Biochemist: What surface of the target does this nanobody cover?

Structural biologist: A mostly helical patch on a TfoX N-terminal domain-containing protein, with exposed hydrophobic side chains and acidic residues nearby. Every structure and every effect on binding here is computed rather than measured.

Biochemist: The target sequence is MAAPISSEDALERWDLLAAELGDPAISRSRMMGRPILTREGTMFACLNGDSVGFKLGAGTPEHDGALDVPGAELFDPSGKGRPFKDWVSIPLAEAEQWLPFAQCAVMHVAGSEAGSESEAESGSARGA

The starting nanobody is EVQLVESGGGLVQPGGSLTLSCAASGSISGALLVAWYRQAPGKKRELVAGILSSGQIMYMDSVKGRFTISRDNAKNSVYLQMNSLRAEDTAVYYCAAFLRRSPGRSERYWGQGTLVTVSS

Predicted starting complex, target first:
Amino acid sequence: MAAPISSEDALERWDLLAAELGDPAISRSRMMGRPILTREGTMFACLNGDSVGFKLGAGTPEHDGALDVPGAELFDPSGKGRPFKDWVSIPLAEAEQWLPFAQCAVMHVAGSEAGSESEAESGSARGA
Amino acid sequence: EVQLVESGGGLVQPGGSLTLSCAASGSISGALLVAWYRQAPGKKRELVAGILSSGQIMYMDSVKGRFTISRDNAKNSVYLQMNSLRAEDTAVYYCAAFLRRSPGRSERYWGQGTLVTVSS
């Protein structure tokens, strides 16, 4: 099983993305021949050819916002029509969007760990 | 175009507290992400705390329990309450907001930064 070849530009922008996230809990790794980023062992970003998939959570505003990016689609690294519903793939042509959505993905996987919800808009909630 | 302006930085002793404020020139209530970053001398800029549009909050591990991020949408402001400050918290702190400007286009805005120095 061969991962798609990433262009030199995609690899460069991926390296910049990884460097700019700046969270010491983030690690670089590989999965099935593709570069990935994990936070405390949970994958949140994957370079697949000239696109990056981000784990944003189906139904979240961040997921919706990512799907609005030109050329974005649900992340389907196998190419067999079985996309990961929680993941959105964003193409290199829109790489300016990679860092902001990577940060959303990092927060998504970090926040799902404890199951505790913050108050809506912290400090504006009534009764709690 | 949205401008972000940080304030509240300064010199403080270890164990002290500061509140950082970030005022936005326009609405940030629909931001996909609002966050505080910091950059210490010789270090890469790092995320300190953030709030997703869902209200979900994240803190970097080293500040968890000491720092609290909040927002006030009526005032277009984001805050970082910093307690139990340590020397390693010394950095320039930046406010950032990730806003949808139009369908398919989102932009990240940065403030100019405010310096926090934690020293005896």

Numbering runs sequentially along each chain, without an antibody scheme. How does the first trial, Q56R/S106A, fare?

Structural biologist: It ranks far better and becomes the baseline, the design that further edits build on. In binder CDR2, Gln56 hydrogen-bonds to the target backbone at Met107 and His108; arginine bonds at His108 and Gly111 and lies against His108 and Ser112. In CDR3, Ala106 keeps the backbone bond to target Gln97 and adds contact with target Pro100. The pose also shifts, and neither edit can take sole credit.

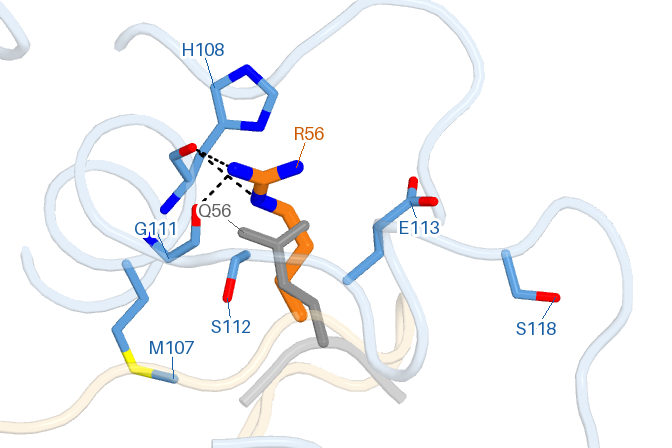
Q56R near target His108, Gly111 and Ser112, with the old side chain gray, the new one orange and target residues blue. Only one of the repeated predictions is pictured each time, with dashes for its possible hydrogen bonds; only those that persist from model to model count as bonds in the text.

Biochemist: What about R108M?

Structural biologist: It is predicted to be helpful and is kept. Binder Arg108 gives up a salt bridge to target Glu20 and contact with Leu99, while methionine meets target Pro100 in a shifted pose. A nonpolar side chain may suit that surface better.

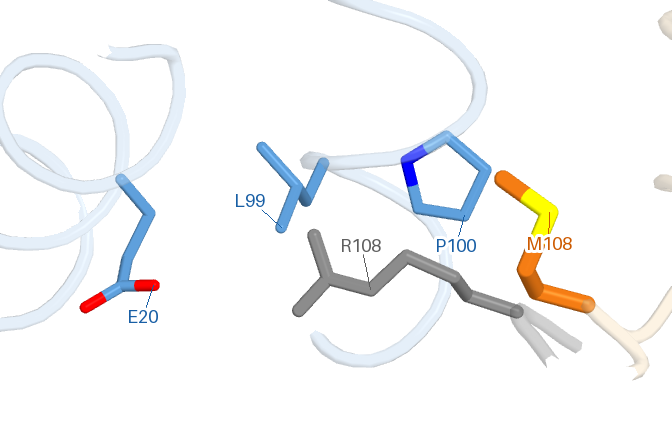
R108M with target Glu20, Leu99 and Pro100.

Biochemist: And I57K/F98L?

Structural biologist: That pair ranks worse, so the baseline stays. Binder Ile57 shares a backbone hydrogen bond with target Ser112, whereas lysine finds no lasting partner. Binder Phe98, in CDR3, touches target Pro100, Phe101 and Cys104; leucine reaches only Pro100. This trial alone cannot separate the effects.

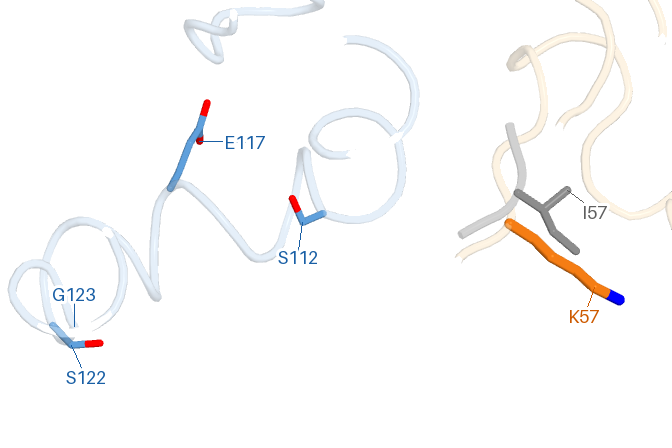
I57K with target Ser112 and Glu117.

Biochemist: What happens with F98L/P103S?

Structural biologist: The design is more likely to bind, by the model, and both edits join the baseline. Binder Leu98 again keeps only target Pro100. Ser103 grazes target Pro70, where proline had no stable contact, and binder Arg105 now also meets Pro70. Since F98L appears in both trials, I57K is the likelier cause of the previous setback, though neither is tested alone.

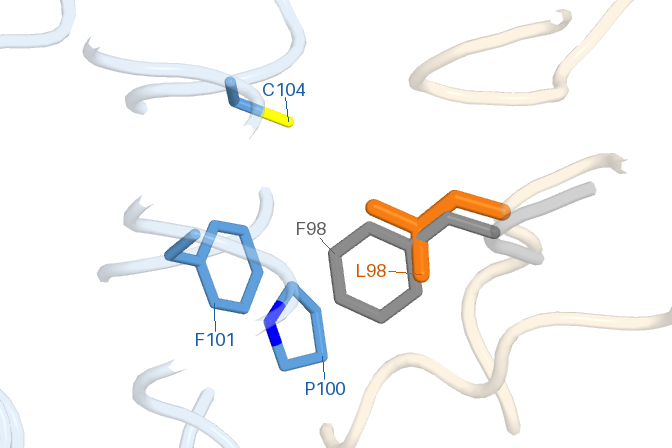
F98L with target Pro100, Phe101 and Cys104.

Biochemist: How does S53R do?

Structural biologist: It is predicted to be harmless, but brings no gain and is not kept. Either residue at this CDR2 position rests on target Pro61 and bonds through its backbone to target Glu62, which may explain the indifference.

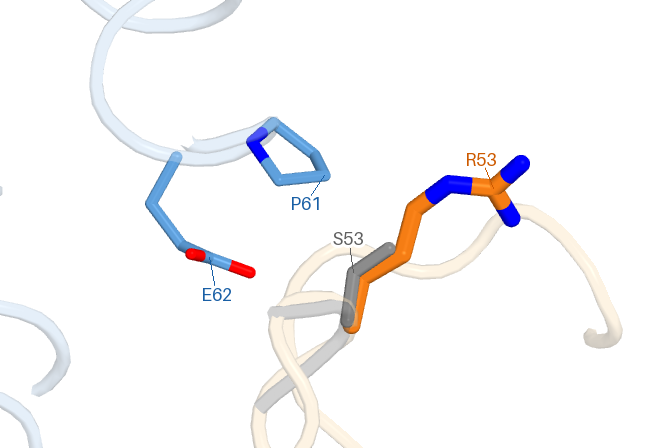
S53R with target Pro61 and Glu62.

Biochemist: And G55R/L98K?

Structural biologist: It ranks far worse and is dropped. In the baseline, binder Gly55 makes a backbone bond with target Ala114, and binder Leu98 sits on target Pro100. The variant cannot be placed reliably, so its contacts are unknown. Losing glycine's flexibility or putting a charge against a nonpolar patch could each be responsible.

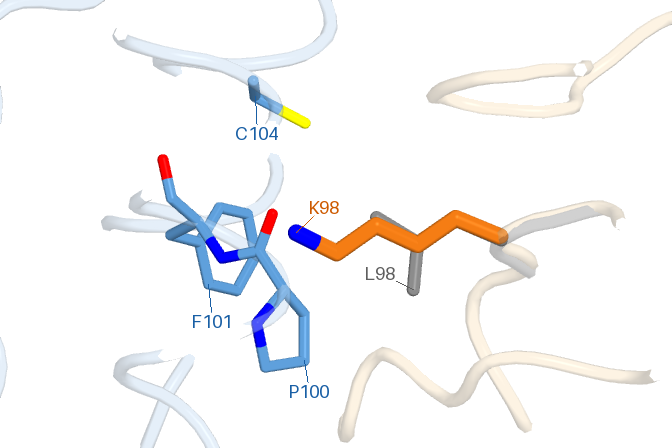
L98K, laid onto the earlier design's pose, with target Pro100, Phe101 and Cys104.

Biochemist: What does I57Y do?

Structural biologist: It ranks about the same, leaving the baseline unchanged. Tyrosine preserves isoleucine's backbone bond to target Ser112 and contact with Ala114. Its ring also covers target Ser112 and Glu113, with no evident benefit.

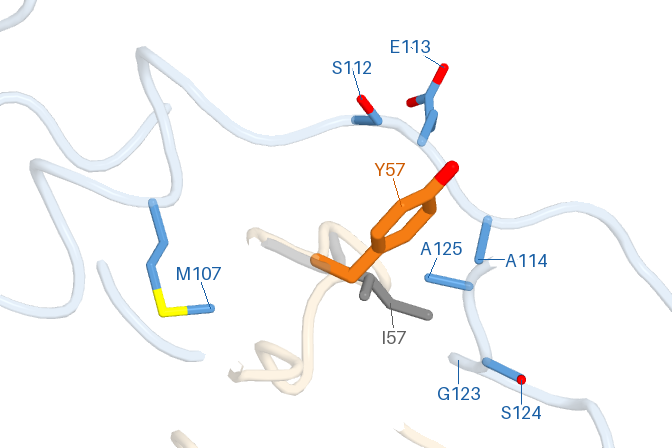
I57Y with target Ser112, Glu113 and Ala114.

Biochemist: How about R56S/G104R?

Structural biologist: The pair is predicted to be harmful and is set aside. Binder Ser56 loses arginine's hold on target His108 and only brushes Met107. In CDR3, Gly104 hardly reaches the target, while arginine forms a salt bridge and hydrogen bond with target Asp68 and touches Pro70. The CDR2 loss may outweigh those gains, or the loop may need its glycine.

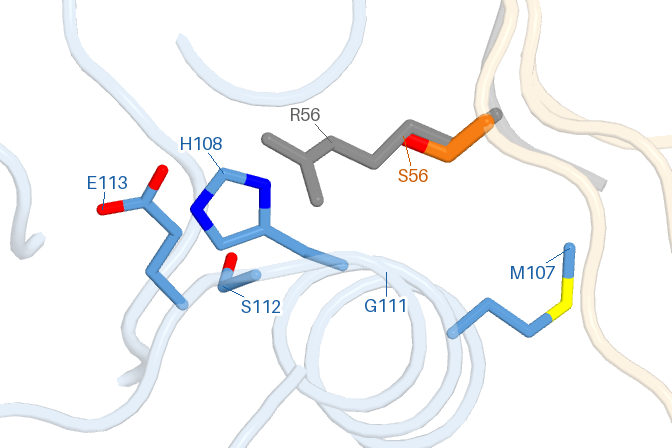
R56S with target Met107 and His108.

Biochemist: And R100Q?

Structural biologist: It is predicted to be tolerated, without being adopted. Binder Arg100 leans on target Gly65 and pairs with Asp68. Glutamine stays on Gly65 and bonds to its backbone, while binder Leu32 leaves target Pro61 and Glu62. The salt bridge therefore seems replaceable.

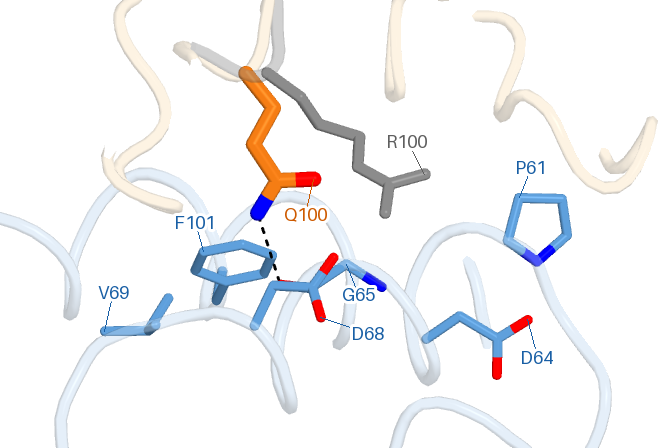
R100Q with target Gly65 and Asp68.

Biochemist: What of Y59F?

Structural biologist: The ranking hardly moves, and tyrosine stays. Neither ring at this CDR2 position engages the target consistently, so the hydroxyl probably contributes little to the interface.

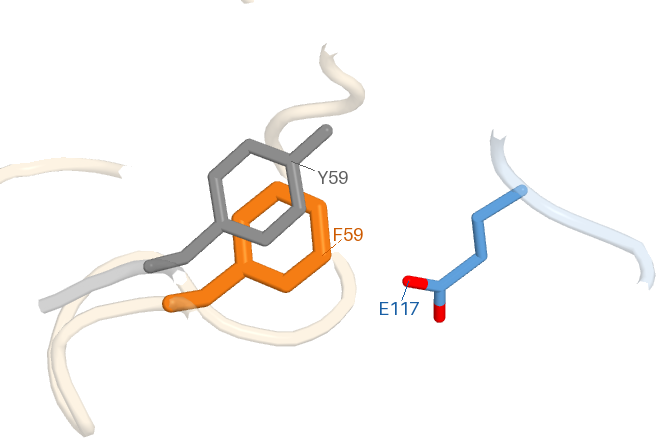
Y59F with target Glu117.

Biochemist: How does R100S/G104E fare?

Structural biologist: This variant is less likely to bind, by the model, and is discarded. Binder Ser100 loses arginine's contacts with target Gly65 and Asp68. Binder Glu104 gains a backbone bond to target Val69 and contact with Pro70. Together the edits make CDR3 more negative near an acidic residue, which may be the cost.

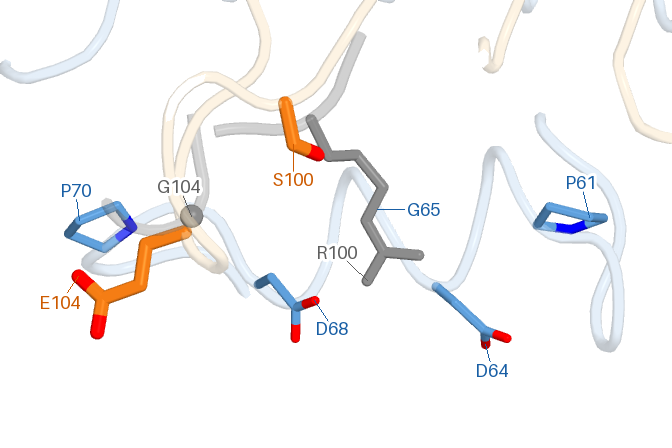
R100S/G104E with target Gly65, Asp68 and Pro70.

Biochemist: And S54L?

Structural biologist: It is predicted to be neutral and is not retained. Binder Ser54 hydrogen-bonds to target Glu62; leucine loses those bonds but keeps target Thr60 and adds Pro61. Neighbouring binder Ser53 picks up a bond to Glu62, perhaps compensating.

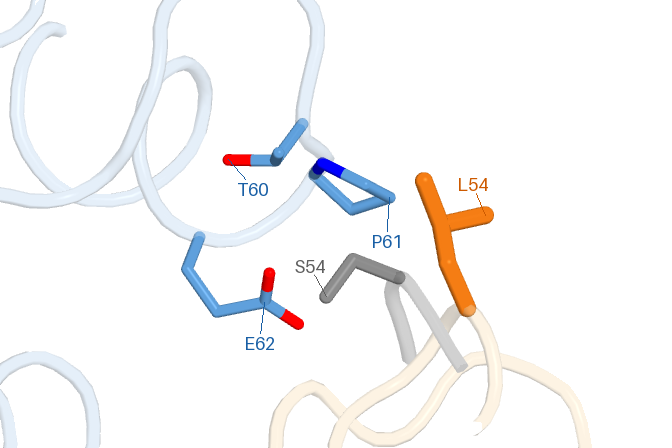
S54L with target Thr60, Pro61 and Glu62.

Biochemist: What about the reversal A106S?

Structural biologist: It ranks level with the baseline, so alanine remains. Both residues bond through their backbone to target Gln97 and touch Phe101. That suggests Q56R supplies most of the first trial's gain, although the background now differs.

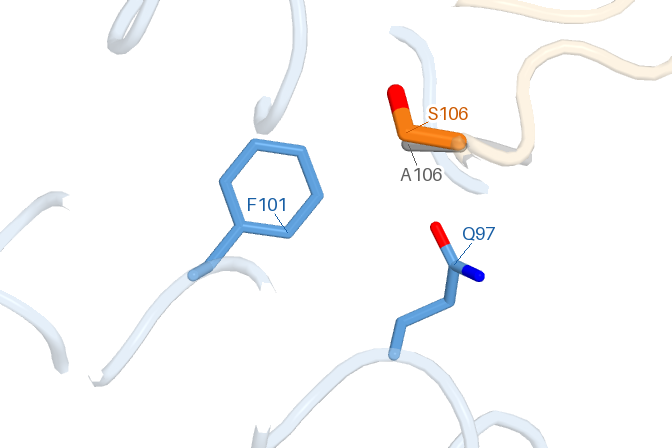
A106S with target Gln97 and Phe101.

Biochemist: And S54R?

Structural biologist: The edit is predicted to be harmless, and the baseline stands. Arginine trades serine's bonds with target Glu62 for a bond to the Gly59 backbone and contact with Pro61. Binder Ser53 again takes up Glu62. Binder Arg56 loses its bond to target His108 while gaining contact with Gly111, so that particular bond looks dispensable.

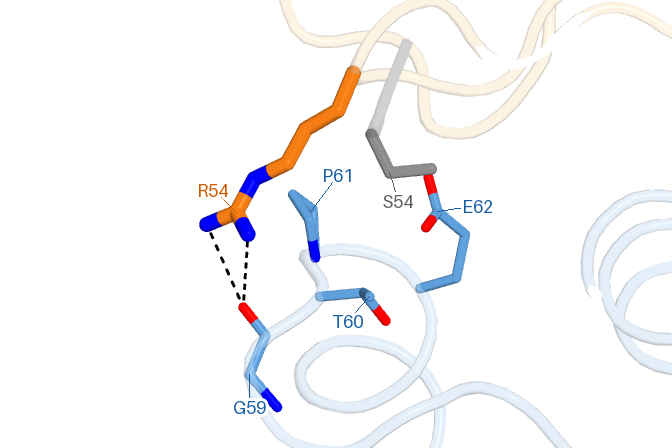
S54R with target Gly59, Pro61 and Glu62.

Biochemist: What comes of L98I/R100K?

Structural biologist: It ranks worse and is not carried forward. Binder Ile98 still touches target Pro100, and binder Lys100 keeps the salt bridge to target Asp68 but leaves Gly65. Binder Met58 also loses target Val106. Preserving charge and hydrophobicity is apparently insufficient, though either edit could be at fault.

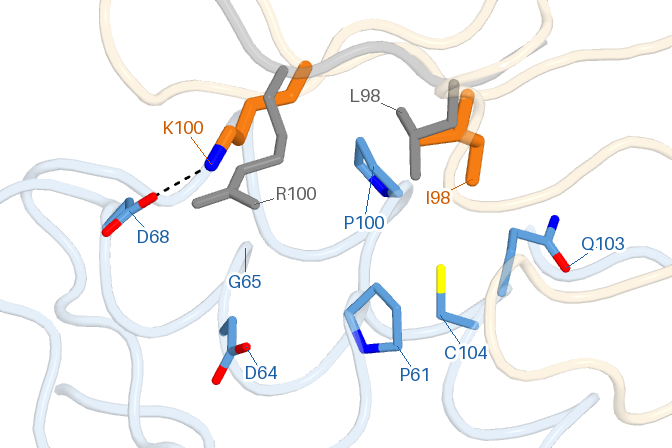
L98I/R100K with target Gly65, Asp68 and Pro100.

Biochemist: How about G50I/R100H?

Structural biologist: It is predicted to be severely damaging and is rejected. In CDR2, isoleucine presses on target Met107, which Gly50 only skims. Binder His100 hydrogen-bonds to target Asp68 in place of the salt bridge and leaves Gly65. The pose shifts: binder Leu32 and Leu52 lose target Glu62, and binder Leu33 loses Met107. Added bulk at position 50 may displace the binder, but histidine could contribute too.

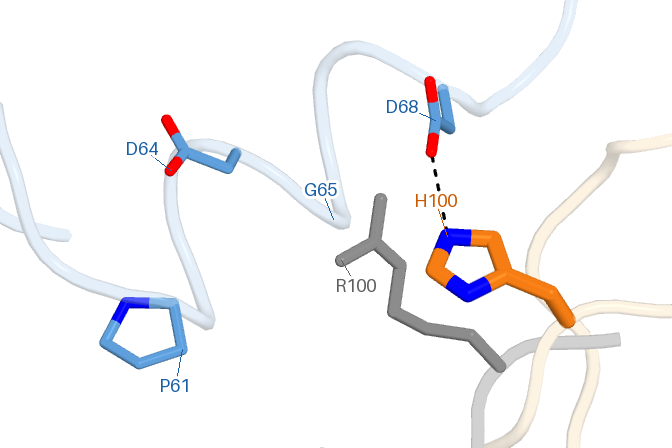
R100H with target Gly65 and Asp68.

Biochemist: And M58Q/R105L?

Structural biologist: By the model, binding becomes less likely, so neither is kept. Binder Met58 spans target Arg39, Val106, Met107 and Ala110; the more polar glutamine retains only Met107 and Ala110. Binder Leu105 keeps target Pro70 and Gln97 but cannot form arginine's salt bridge with Glu94. Either loss could matter.

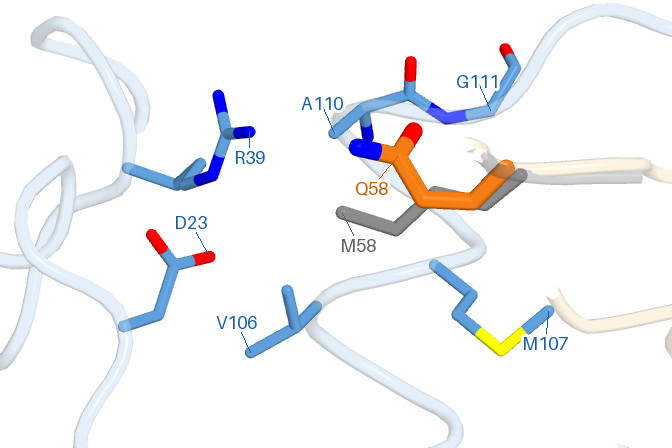
M58Q with target Arg39, Val106, Met107 and Ala110.

Biochemist: What does L33F/A106H do?

Structural biologist: It ranks about the same and is not adopted. In CDR1, Phe33 extends leucine's contact with target Met107 to Gln103 and Cys104. Binder His106 keeps alanine's contacts and reaches target Gly65, which binder Arg100 vacates. The larger rings appear to fit without helping.

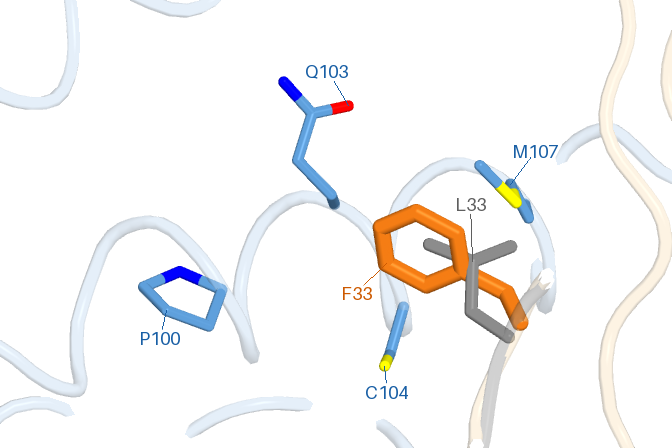
L33F with target Gln103, Cys104 and Met107.

Biochemist: Which design is best overall?

Structural biologist: The one from the fourth trial, carrying Q56R/F98L/P103S/S106A/R108M. It ranks far better than the start, and its interface is predicted with confidence. Its sequence is EVQLVESGGGLVQPGGSLTLSCAASGSISGALLVAWYRQAPGKKRELVAGILSSGRIMYMDSVKGRFTISRDNAKNSVYLQMNSLRAEDTAVYYCAALLRRSSGRAEMYWGQGTLVTVSS

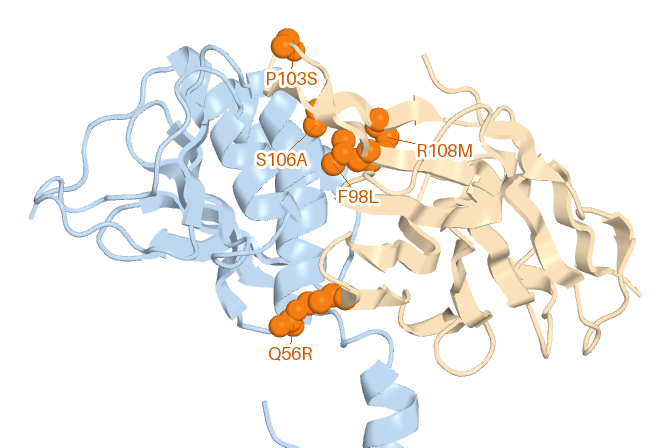
The final complex, with the target pale blue, the binder pale orange and side chains that differ from the start as orange spheres.

Biochemist: So what does this target want from a binder?

Structural biologist: The predictions favor nonpolar cover for the target helix running through Pro100, Phe101, Cys104 and Met107, supplied by binder Leu32, Leu33, Leu47, Leu52, Met58 and Leu98. In CDR2, they favor Arg56 against target His108, with backbone bonds from binder Gly55 and Ile57 to the target loop beyond it. In CDR3, methionine is preferred to arginine at 108, arginine or glutamine at 100 reaches target Gly65, and Arg105 pairs with target Glu94.

Binder positions 53, 54, 59 and 106 accept the substitutions tried. The warnings all come from paired edits, so they are less certain: avoid bulk at binder positions 50 and 55, lysine at 57 or 98, serine at 56, charge at 104, and replacements at 100 that lose target Gly65. The predictions also disfavor making binder position 58 polar while removing the charge at 105.